Scientist: The target is a short-chain dehydrogenase, with this sequence: MSNQAKILIVGGTSAIAEHCARLWLKQQPCEVILLGRDQDKLQRVANDLKVRTPQANIQLQTVDFLNAAAIQDCIDSINQQGKIDIALVAHGNLPDQEQCQNDLVQCQQAIEVNALSPVLFTEIIAKHMIEHNHGKLAVIGSVAGDRGRKSNYVYGASKALLDKYLQGLQHRLALIGSQVTATLIKPGPTATPMTAGMSGKGKLASPEQVANDIVQGIDKGKLTIYTPGKWAIIMMIIRNLPFFLFKKMDI

The starting minibinder has this sequence: SDPDDDAVARATRDFLRYAVQQDEDSEDMLPAIINIFIVLRSRDPDVLARSAARLEDALRYQPSLPEPLRRLIRAVLKWYRNKVAAQ

Predicted structure:
């Protein structure tokens, strides 16, 4: 009955996800559903979106991101109210690598948040989209998943798990002839409030440019998006370095 | 530690730092990058020799390649010649 696109954003407080939401609200009539763990942070994001687009239709919902039954009930309920046109799974955090090395609880939690939770959301969203034969599903990974590095290999391994998971889902979608698309997004370092003061190591991408690349790539149904696009070549180099060279490089 | 290995590693790191600082893709560099990988990874002498020749041609005929990539190509060609001479 609605003439609005239904857009679901899991991890609705992500800076990249906020910029994607700004673009979708500008481009088309849509309902944006923001899922998160913190109601107050979700409300602040919604308020900013409504300042930018005063007639925006924004719904907020909290859910336990590690409870499979709660995730399923949440997504089932959203789907019962109408099919999901676009879903962006955008949550995760960058753990302290030394803490993961010295505290297995921190290591476990990092993998749960960055790999397990996105997989659970993606699987149940994909189930509904496949049943409707309709939808564009995207997951924010990272270039860090392309090769393990000393500085962040617990995070990198989590993002590599998402990469392999999504490759399998893409292969399934192709073999069953579904119109559903699944896109893996691999951002490089991006300027956000959390990266302020980290600029001495290299150039940070603008979140506006990154969001533009994401929204366009999702619309085209791309399998993988490196954003900015230079990261495709950079990571091709890094993935293919023989170890006798890579071991000499603290990158 | 092998000094030719060290030189290639340094030139690679320098090129990656340069590439991270660029605002735009450059597809003009892609053929040279592919031939660098072939030289560093292939075990087929004929494939190695052809890719090394293409890297020599890039230095001669592509003056617009950025200097960090040109230094990497020179380091890889030196590494290749020393590995061939060591046979």
């Amino acid at each position: 009955m609605s003439n609005q696109a239904k857009i679901l954003i899991v991890g609705g407080t992500s800076a990249i996800a906020e910029h994607c939401a700004r673009l979708w609200l500008k481009q088309q009539p849509c309902e944006v559903i923001l899922l998160g763990r913190d109601q107050d942070k979700l409300q602040r994001v919604a308020n900013d979106l409504k300042v930018r687009t005063p007639q925006a239709n924004i719904q907020l919902q909290t859910v336990d991101f590690l409870n499979a039954a709660a995730i399923q009930d949440c997504i089932d309920s959203i789907n019962q109210q109408g099919k999901i046109d676009i879903a962006l799974v955008a949550h995760g955090n960058l753990p302290d690598q030394e803490q993961c090395q010295n505290d297995l609880v921190q290591c476990q939690q990092a993998i749960e948040v960055n790999a397990l939770s996105p997989v659970l959301f993606t699987e149940i969203i994909a189930k509904h989209m496949i049943e409707h034969n309709h939808g564009k599903l995207a997951v924010i990974g990272s270039v860090a998943g392309d090769r393990g590095r000393k500085s962040n290999y617990v995070y990198g391994a989590s993002k590599a798990l998402l990469d392999k998971y999504l490759q399998g889902l893409q292969h399934r979608l192709a073999l069953i002839g579904s119109q559903v698309t699944a896109t893996l997004i691999k951002p490089g370092p991006t300027a956000t409030p959390m990266t302020a003061g980290m600029s001495g190591k290299g150039k940070l991408a603008s979140p506006e440019q990154v969001a533009n690349d994401i929204v366009q790539g999702i619309d085209k149904g791309k399998l993988t998006i490196y954003t900015p696009g230079k990261w495709a070549i950079i990571m091709m180099i890094i993935r293919n370095l023989p170890f006798f060279l890579f071991k000499k490089m603290d990158i | 530690s092998d000094p030719d290995d060290d030189a290639v590693a340094r030139a690679t790191r320098d090129f990656l730092r340069y590439a991270v600082q660029q605002d735009e893709d450059s597809e003009d560099m892609l053929p040279a990058i592919i031939n660098i990988f072939i030289v560093l990874r292939s075990r087929d002498p004929d494939v190695l020799a052809r890719s090394a020749a293409r890297l020599e041609d890039a230095l001669r005929y592509q003056p617009s390649l950025p200097e960090p990539l040109r230094r990497l190509i020179r380091a890889v060609l030196k590494w290749y010649r020393n590995k061939v001479a060591a046979q």

Colleague: Every structure and binding outcome we discuss is predicted by computation, not measured.

Scientist: What does F37L, in the binder's second helix, do?

Colleague: It is predicted to bind much more tightly and becomes the best design so far. Phenylalanine lies against the target's I237 and N240, while leucine keeps both and also reaches M236. A smaller, branched hydrophobic side chain may fit this target helix better than a flat ring.

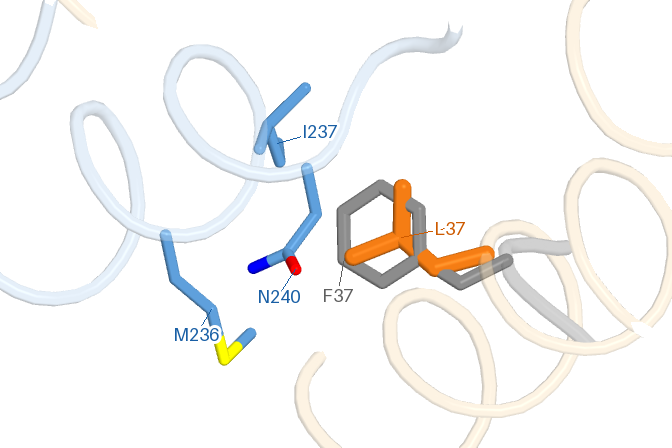
Binder F37L, with the old side chain gray, the new one orange, and target M236, I237 and N240 blue. In every panel, a dashed line is a polar contact in that particular model; the text follows the consensus of the predictions, so the two can differ.

Scientist: With L37 in place, what about I34V in the same helix?

Colleague: The ranking hardly moves, so I34 stays. Isoleucine only grazes the target's M236, and valine, one carbon smaller, has no consistent contact. There seems to be little to lose here.

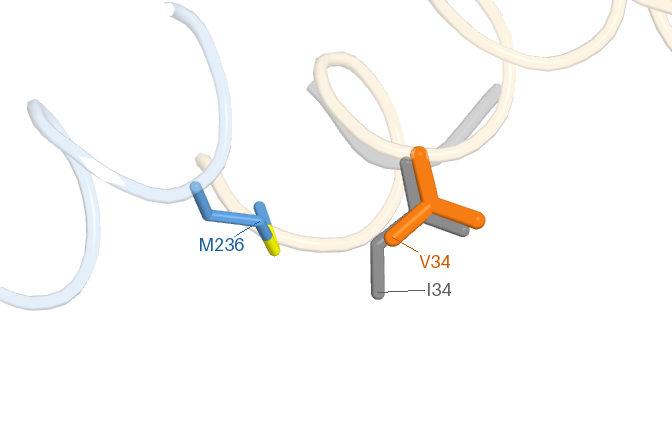
Binder I34V beside target M236.

Scientist: Suppose we combine D23N, in the loop after the first helix, with L37K.

Colleague: That is a large predicted loss, and neither is kept. At binder position 23, a salt bridge to the target's K203 becomes a hydrogen bond. Lysine at 37 still meets target N240 but loses M236 and I237, and added contacts along the binder's first helix don't compensate. Putting a charge beside hydrophobic residues is plausibly costly, as is losing a charge pair, but this mutant can't separate the two.

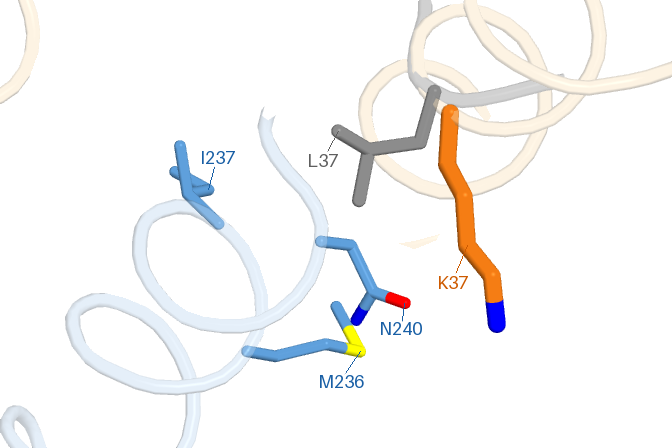
Binder L37K with target M236, I237 and N240.

Scientist: How does V20Y in the first helix fare with R41S in the second?

Colleague: The pair scores below the best design so far and is dropped. Tyrosine keeps valine's backbone hydrogen bond to target K230 and its contact with W231, and adds I234. Serine, however, gives up arginine's hydrogen bond to the target's N240 backbone and its packing against N240 and P242. Either that lost reach or the bulk of tyrosine could be responsible.

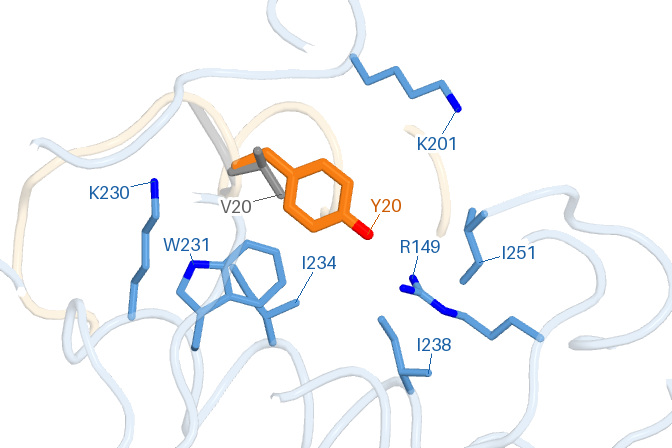
Binder V20Y amid target residues including K230, W231 and I234.

Scientist: And the first-helix neighbors V8I and A9R?

Colleague: They rank about level with the best design so far, which stays unchanged. Position 8 rests on target L245 either way. Alanine at 9 touches target K248, whereas arginine lies along L245, K248 and M249 and hydrogen-bonds to the backbone of F244 and L245. But it brings a positive charge near K248, and the binder's D6 loses its salt bridge to that lysine. The gains and costs may cancel.

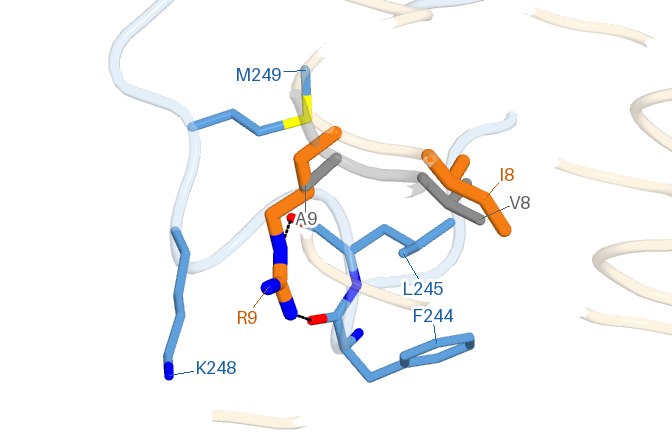
Binder V8I and A9R with target F244, L245, K248 and M249.

Scientist: What happens with A19L, farther along that helix?

Colleague: It ranks higher and is carried forward. Both alanine and leucine contact the target's I234, and the binder's D5 now also touches target K248. Since position 19 keeps the same partner, my inference is that leucine covers that hydrophobic surface more fully than a methyl group can.

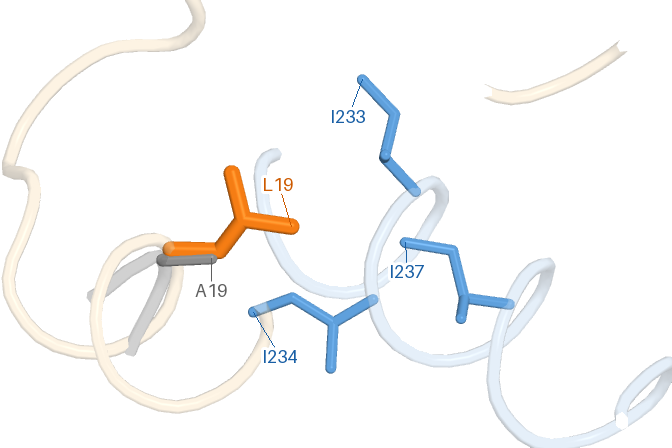
Binder A19L with target I233, I234 and I237.

Scientist: What about F15L in the first helix plus L30V in the second?

Colleague: Predicted binding is about the same, so neither is adopted. Phenylalanine at 15 sits against target I237, which leucine scarcely reaches. Position 30 trades the target's M236 for I233, and binder L16 picks up target I234. Hydrophobic contact appears to be redistributed without much net effect.

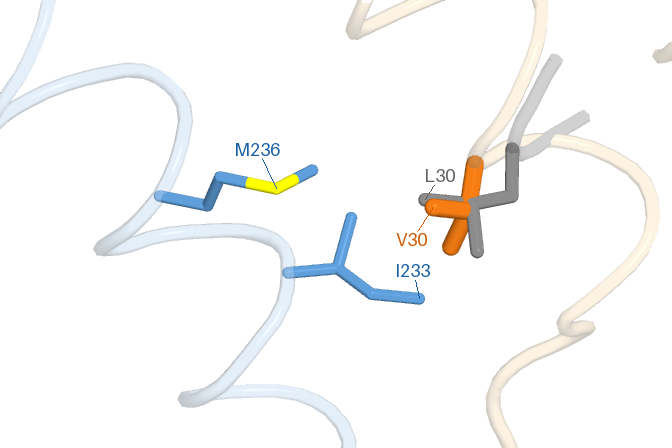
Binder L30V with target I233 and M236.

Scientist: What does D6Q do, early in the first helix?

Colleague: There is no clear predicted gain or loss, and D6 remains. Aspartate forms a salt bridge with the target's K248, while neutral glutamine simply rests against it. That suggests this particular charge pair is dispensable.

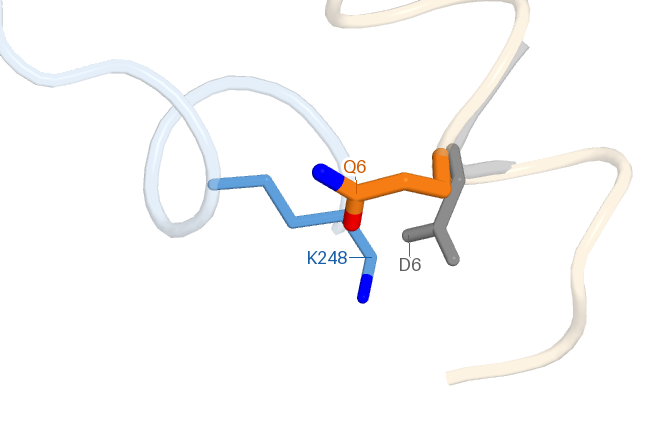
Binder D6Q beside target K248.

Scientist: And Q22Y, in the binder's loop?

Colleague: It scores about level and isn't kept. Glutamine has a backbone hydrogen bond with target K230, whereas tyrosine only brushes that residue. Meanwhile the binder's D23 gains a salt bridge to K230, which may make up the difference.

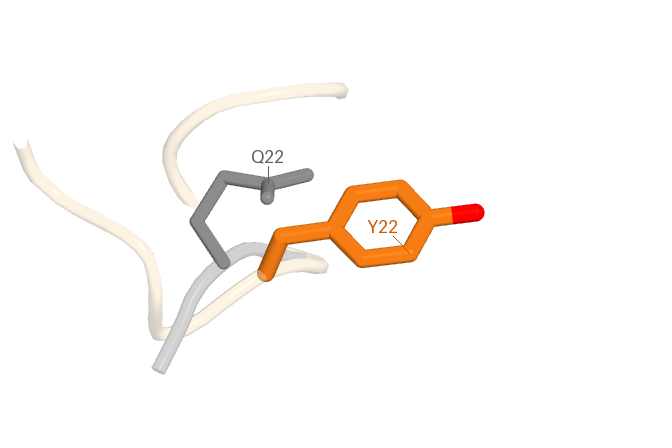
Binder Q22Y, with no target residue near enough to be drawn.

Scientist: How does R13K, in the first helix, compare?

Colleague: It ranks much the same, so R13 stays. Arginine skims the target's M249 and I251. Lysine settles against I251, and binder A9 gains contact with target M249. The substitution preserves the charge, and these small adjustments seem to count for little.

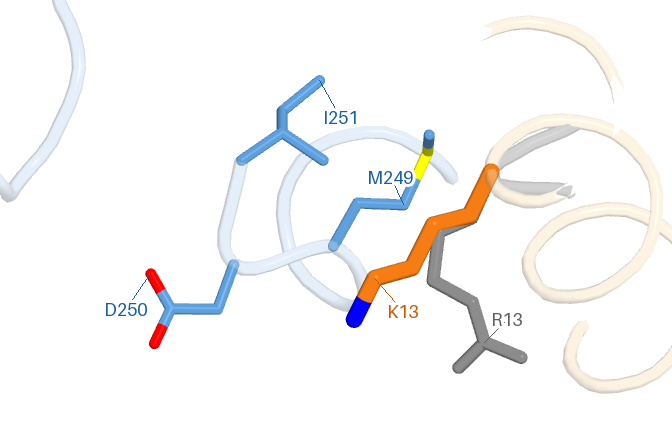
Binder R13K with target M249, D250 and I251.

Scientist: What does L30V do on its own?

Colleague: Predicted binding is essentially unchanged, and L30 is retained. As in the double mutant, position 30 moves from target M236 to I233, and binder L16 gains target I234. Either aliphatic side chain apparently finds a hydrophobic partner here.

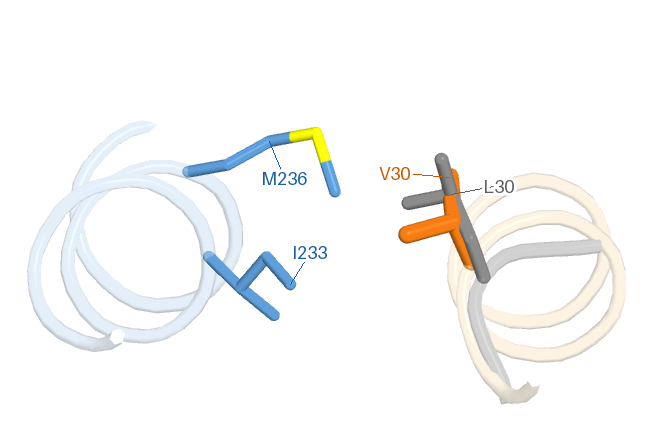
Binder L30V beside target I233 and M236.

Scientist: Take D2E, at the start of the first helix, together with D25I in the loop.

Colleague: That mutant is predicted to bind more tightly, and both substitutions join the best design so far. Aspartate at 2 has no stable target contact, but the longer glutamate reaches K248 for a salt bridge. Isoleucine at 25 touches the target's K230 and I233, as aspartate does, and binder L30 gains I233. A nonpolar side chain probably suits I233 and the hydrocarbon stem of K230 better than a carboxylate. Either substitution, or both, could account for the gain.

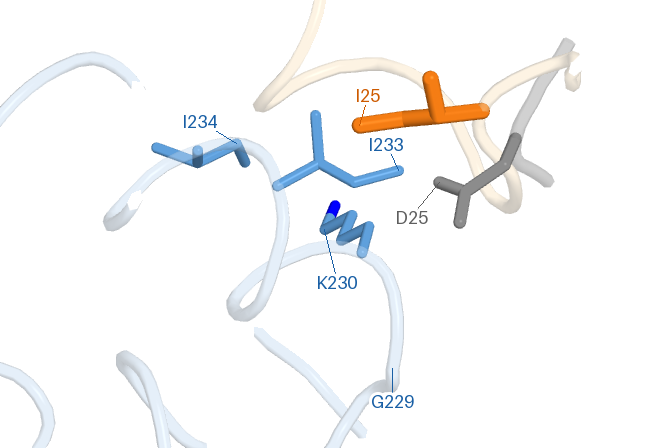
Binder D25I with target G229, K230, I233 and I234.

Scientist: From there, what about Q21E, at the end of the first helix?

Colleague: The mutant scores about the same, so Q21 stays. Both side chains make only glancing contact with the target's G202 and K203, and the new negative charge forms no salt bridge with that lysine.

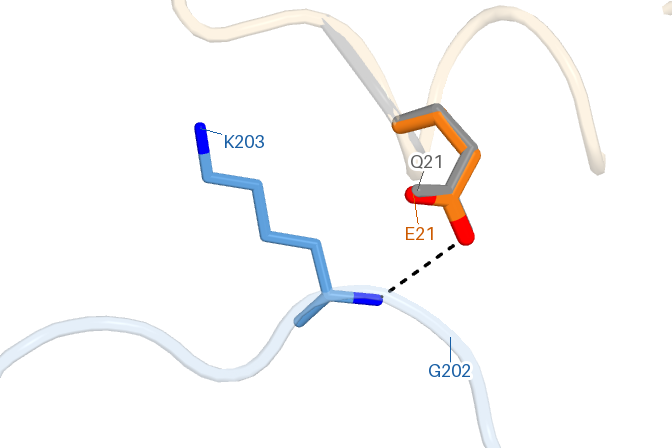
Binder Q21E near target G202 and K203.

Scientist: And the shorter acid, Q21D?

Colleague: Again the ranking holds steady, and the substitution is left out. Like glutamine, aspartate stays at the fringe of target G202 and K203. The position seems too peripheral for this change of length and charge to matter.

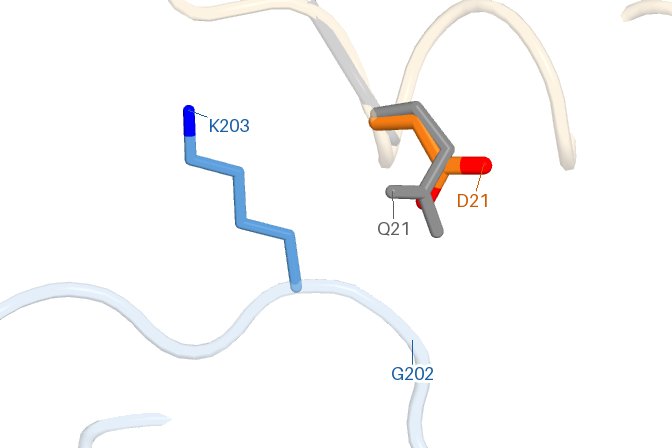
Binder Q21D near target G202 and K203.

Scientist: Back in the second helix, what does L37A do?

Colleague: It is predicted to bind more weakly, so L37 stays. In the best design so far, leucine leans on the target's N240, while alanine has no lasting target contact. Since leucine also ranks above phenylalanine, the site appears to favor an intermediate size.

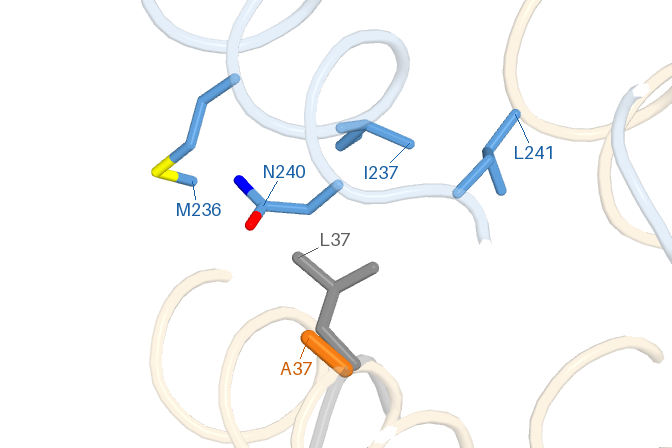
Binder L37A with target M236, I237, N240 and L241.

Scientist: What if the first helix carries both R13S and Q21E?

Colleague: They bring no evident predicted change, and neither is carried forward. Serine, like arginine, only grazes target M249 and I251. Position 21 shifts its faint contacts from the target's G202 and K203 to K201 and K203. Both positions look marginal to the interface.

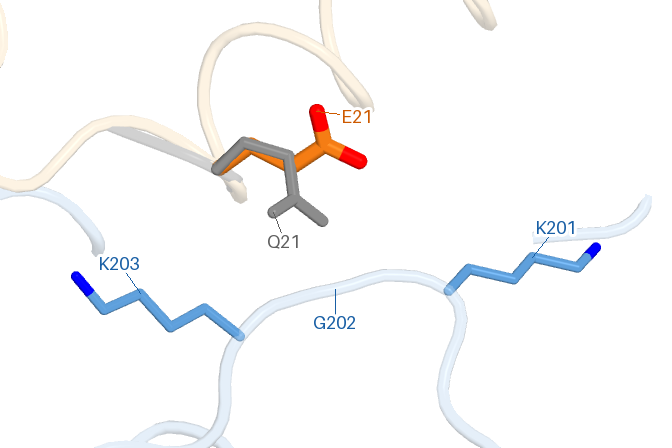
Binder Q21E with target K201, G202 and K203.

Scientist: How about D6L in the first helix with L37F in the second?

Colleague: This mutant ranks lower and is set aside. Leucine at 6 touches target K248 but cannot form aspartate's salt bridge. Phenylalanine at 37 adds target I237 and L241 to N240, and binder A9 gains target M249, but binder L40 loses target P242. The earlier F37L and D6Q results point toward the ring as the cause, though D6L may contribute. Touching more residues need not mean fitting better.

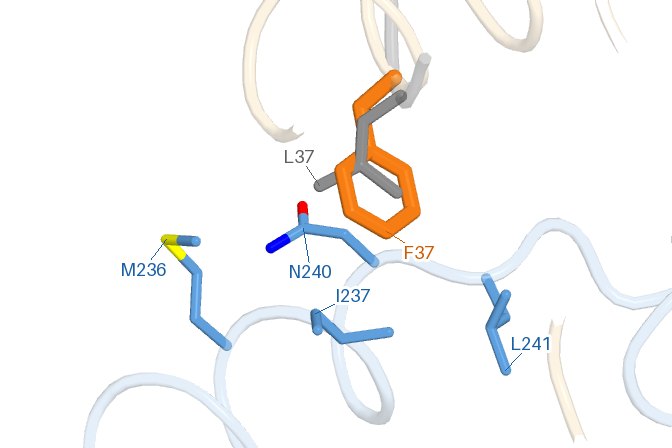
Binder L37F with target M236, I237, N240 and L241.

Scientist: Which design is best overall?

Colleague: The one carrying D2E, A19L, D25I and F37L. It ranks far above the start, and its interface is predicted with confidence. Its sequence is: SEPDDDAVARATRDFLRYLVQQDEISEDMLPAIINILIVLRSRDPDVLARSAARLEDALRYQPSLPEPLRRLIRAVLKWYRNKVAAQ

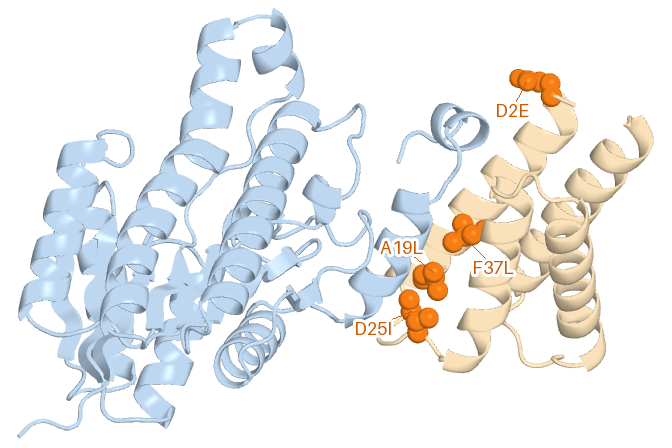
The whole final complex, with the target pale blue, the binder pale orange, and side chains that differ from the start as orange spheres.

Scientist: So what does this target want from a binder?

Colleague: The predictions favor a hydrophobic face covering the target from W231 to M249. The binder's first helix supplies V8, T12, L16, L19 and V20, the loop supplies I25, and the second helix supplies L30, I33, L37 and L40, while binder W79 meets target F244. The clearest preferences are for leucine at 37, over both phenylalanine and alanine, and for leucine over alanine at 19, against target I234.

Polar contacts border that face in the favored design. Binder E2 and D6 pair with target K248, binder D23 pairs with target K203, and binder R41 hydrogen-bonds to the target's N240 backbone. Support for E2, D23, I25 and R41 comes only from double mutants, and the charge at 6 looks optional. Binder positions 13, 21, 22, 30 and 34 tolerate the substitutions tried, without predicted benefit.

The predictions argue against an aromatic ring or a tiny side chain at 37. They also disfavor lysine there combined with a neutral residue at 23, and a bulky 20 combined with a short 41. Overall, they favor aliphatic side chains sized to the target's hydrophobic surface, with acids at the edges where they can reach its lysines.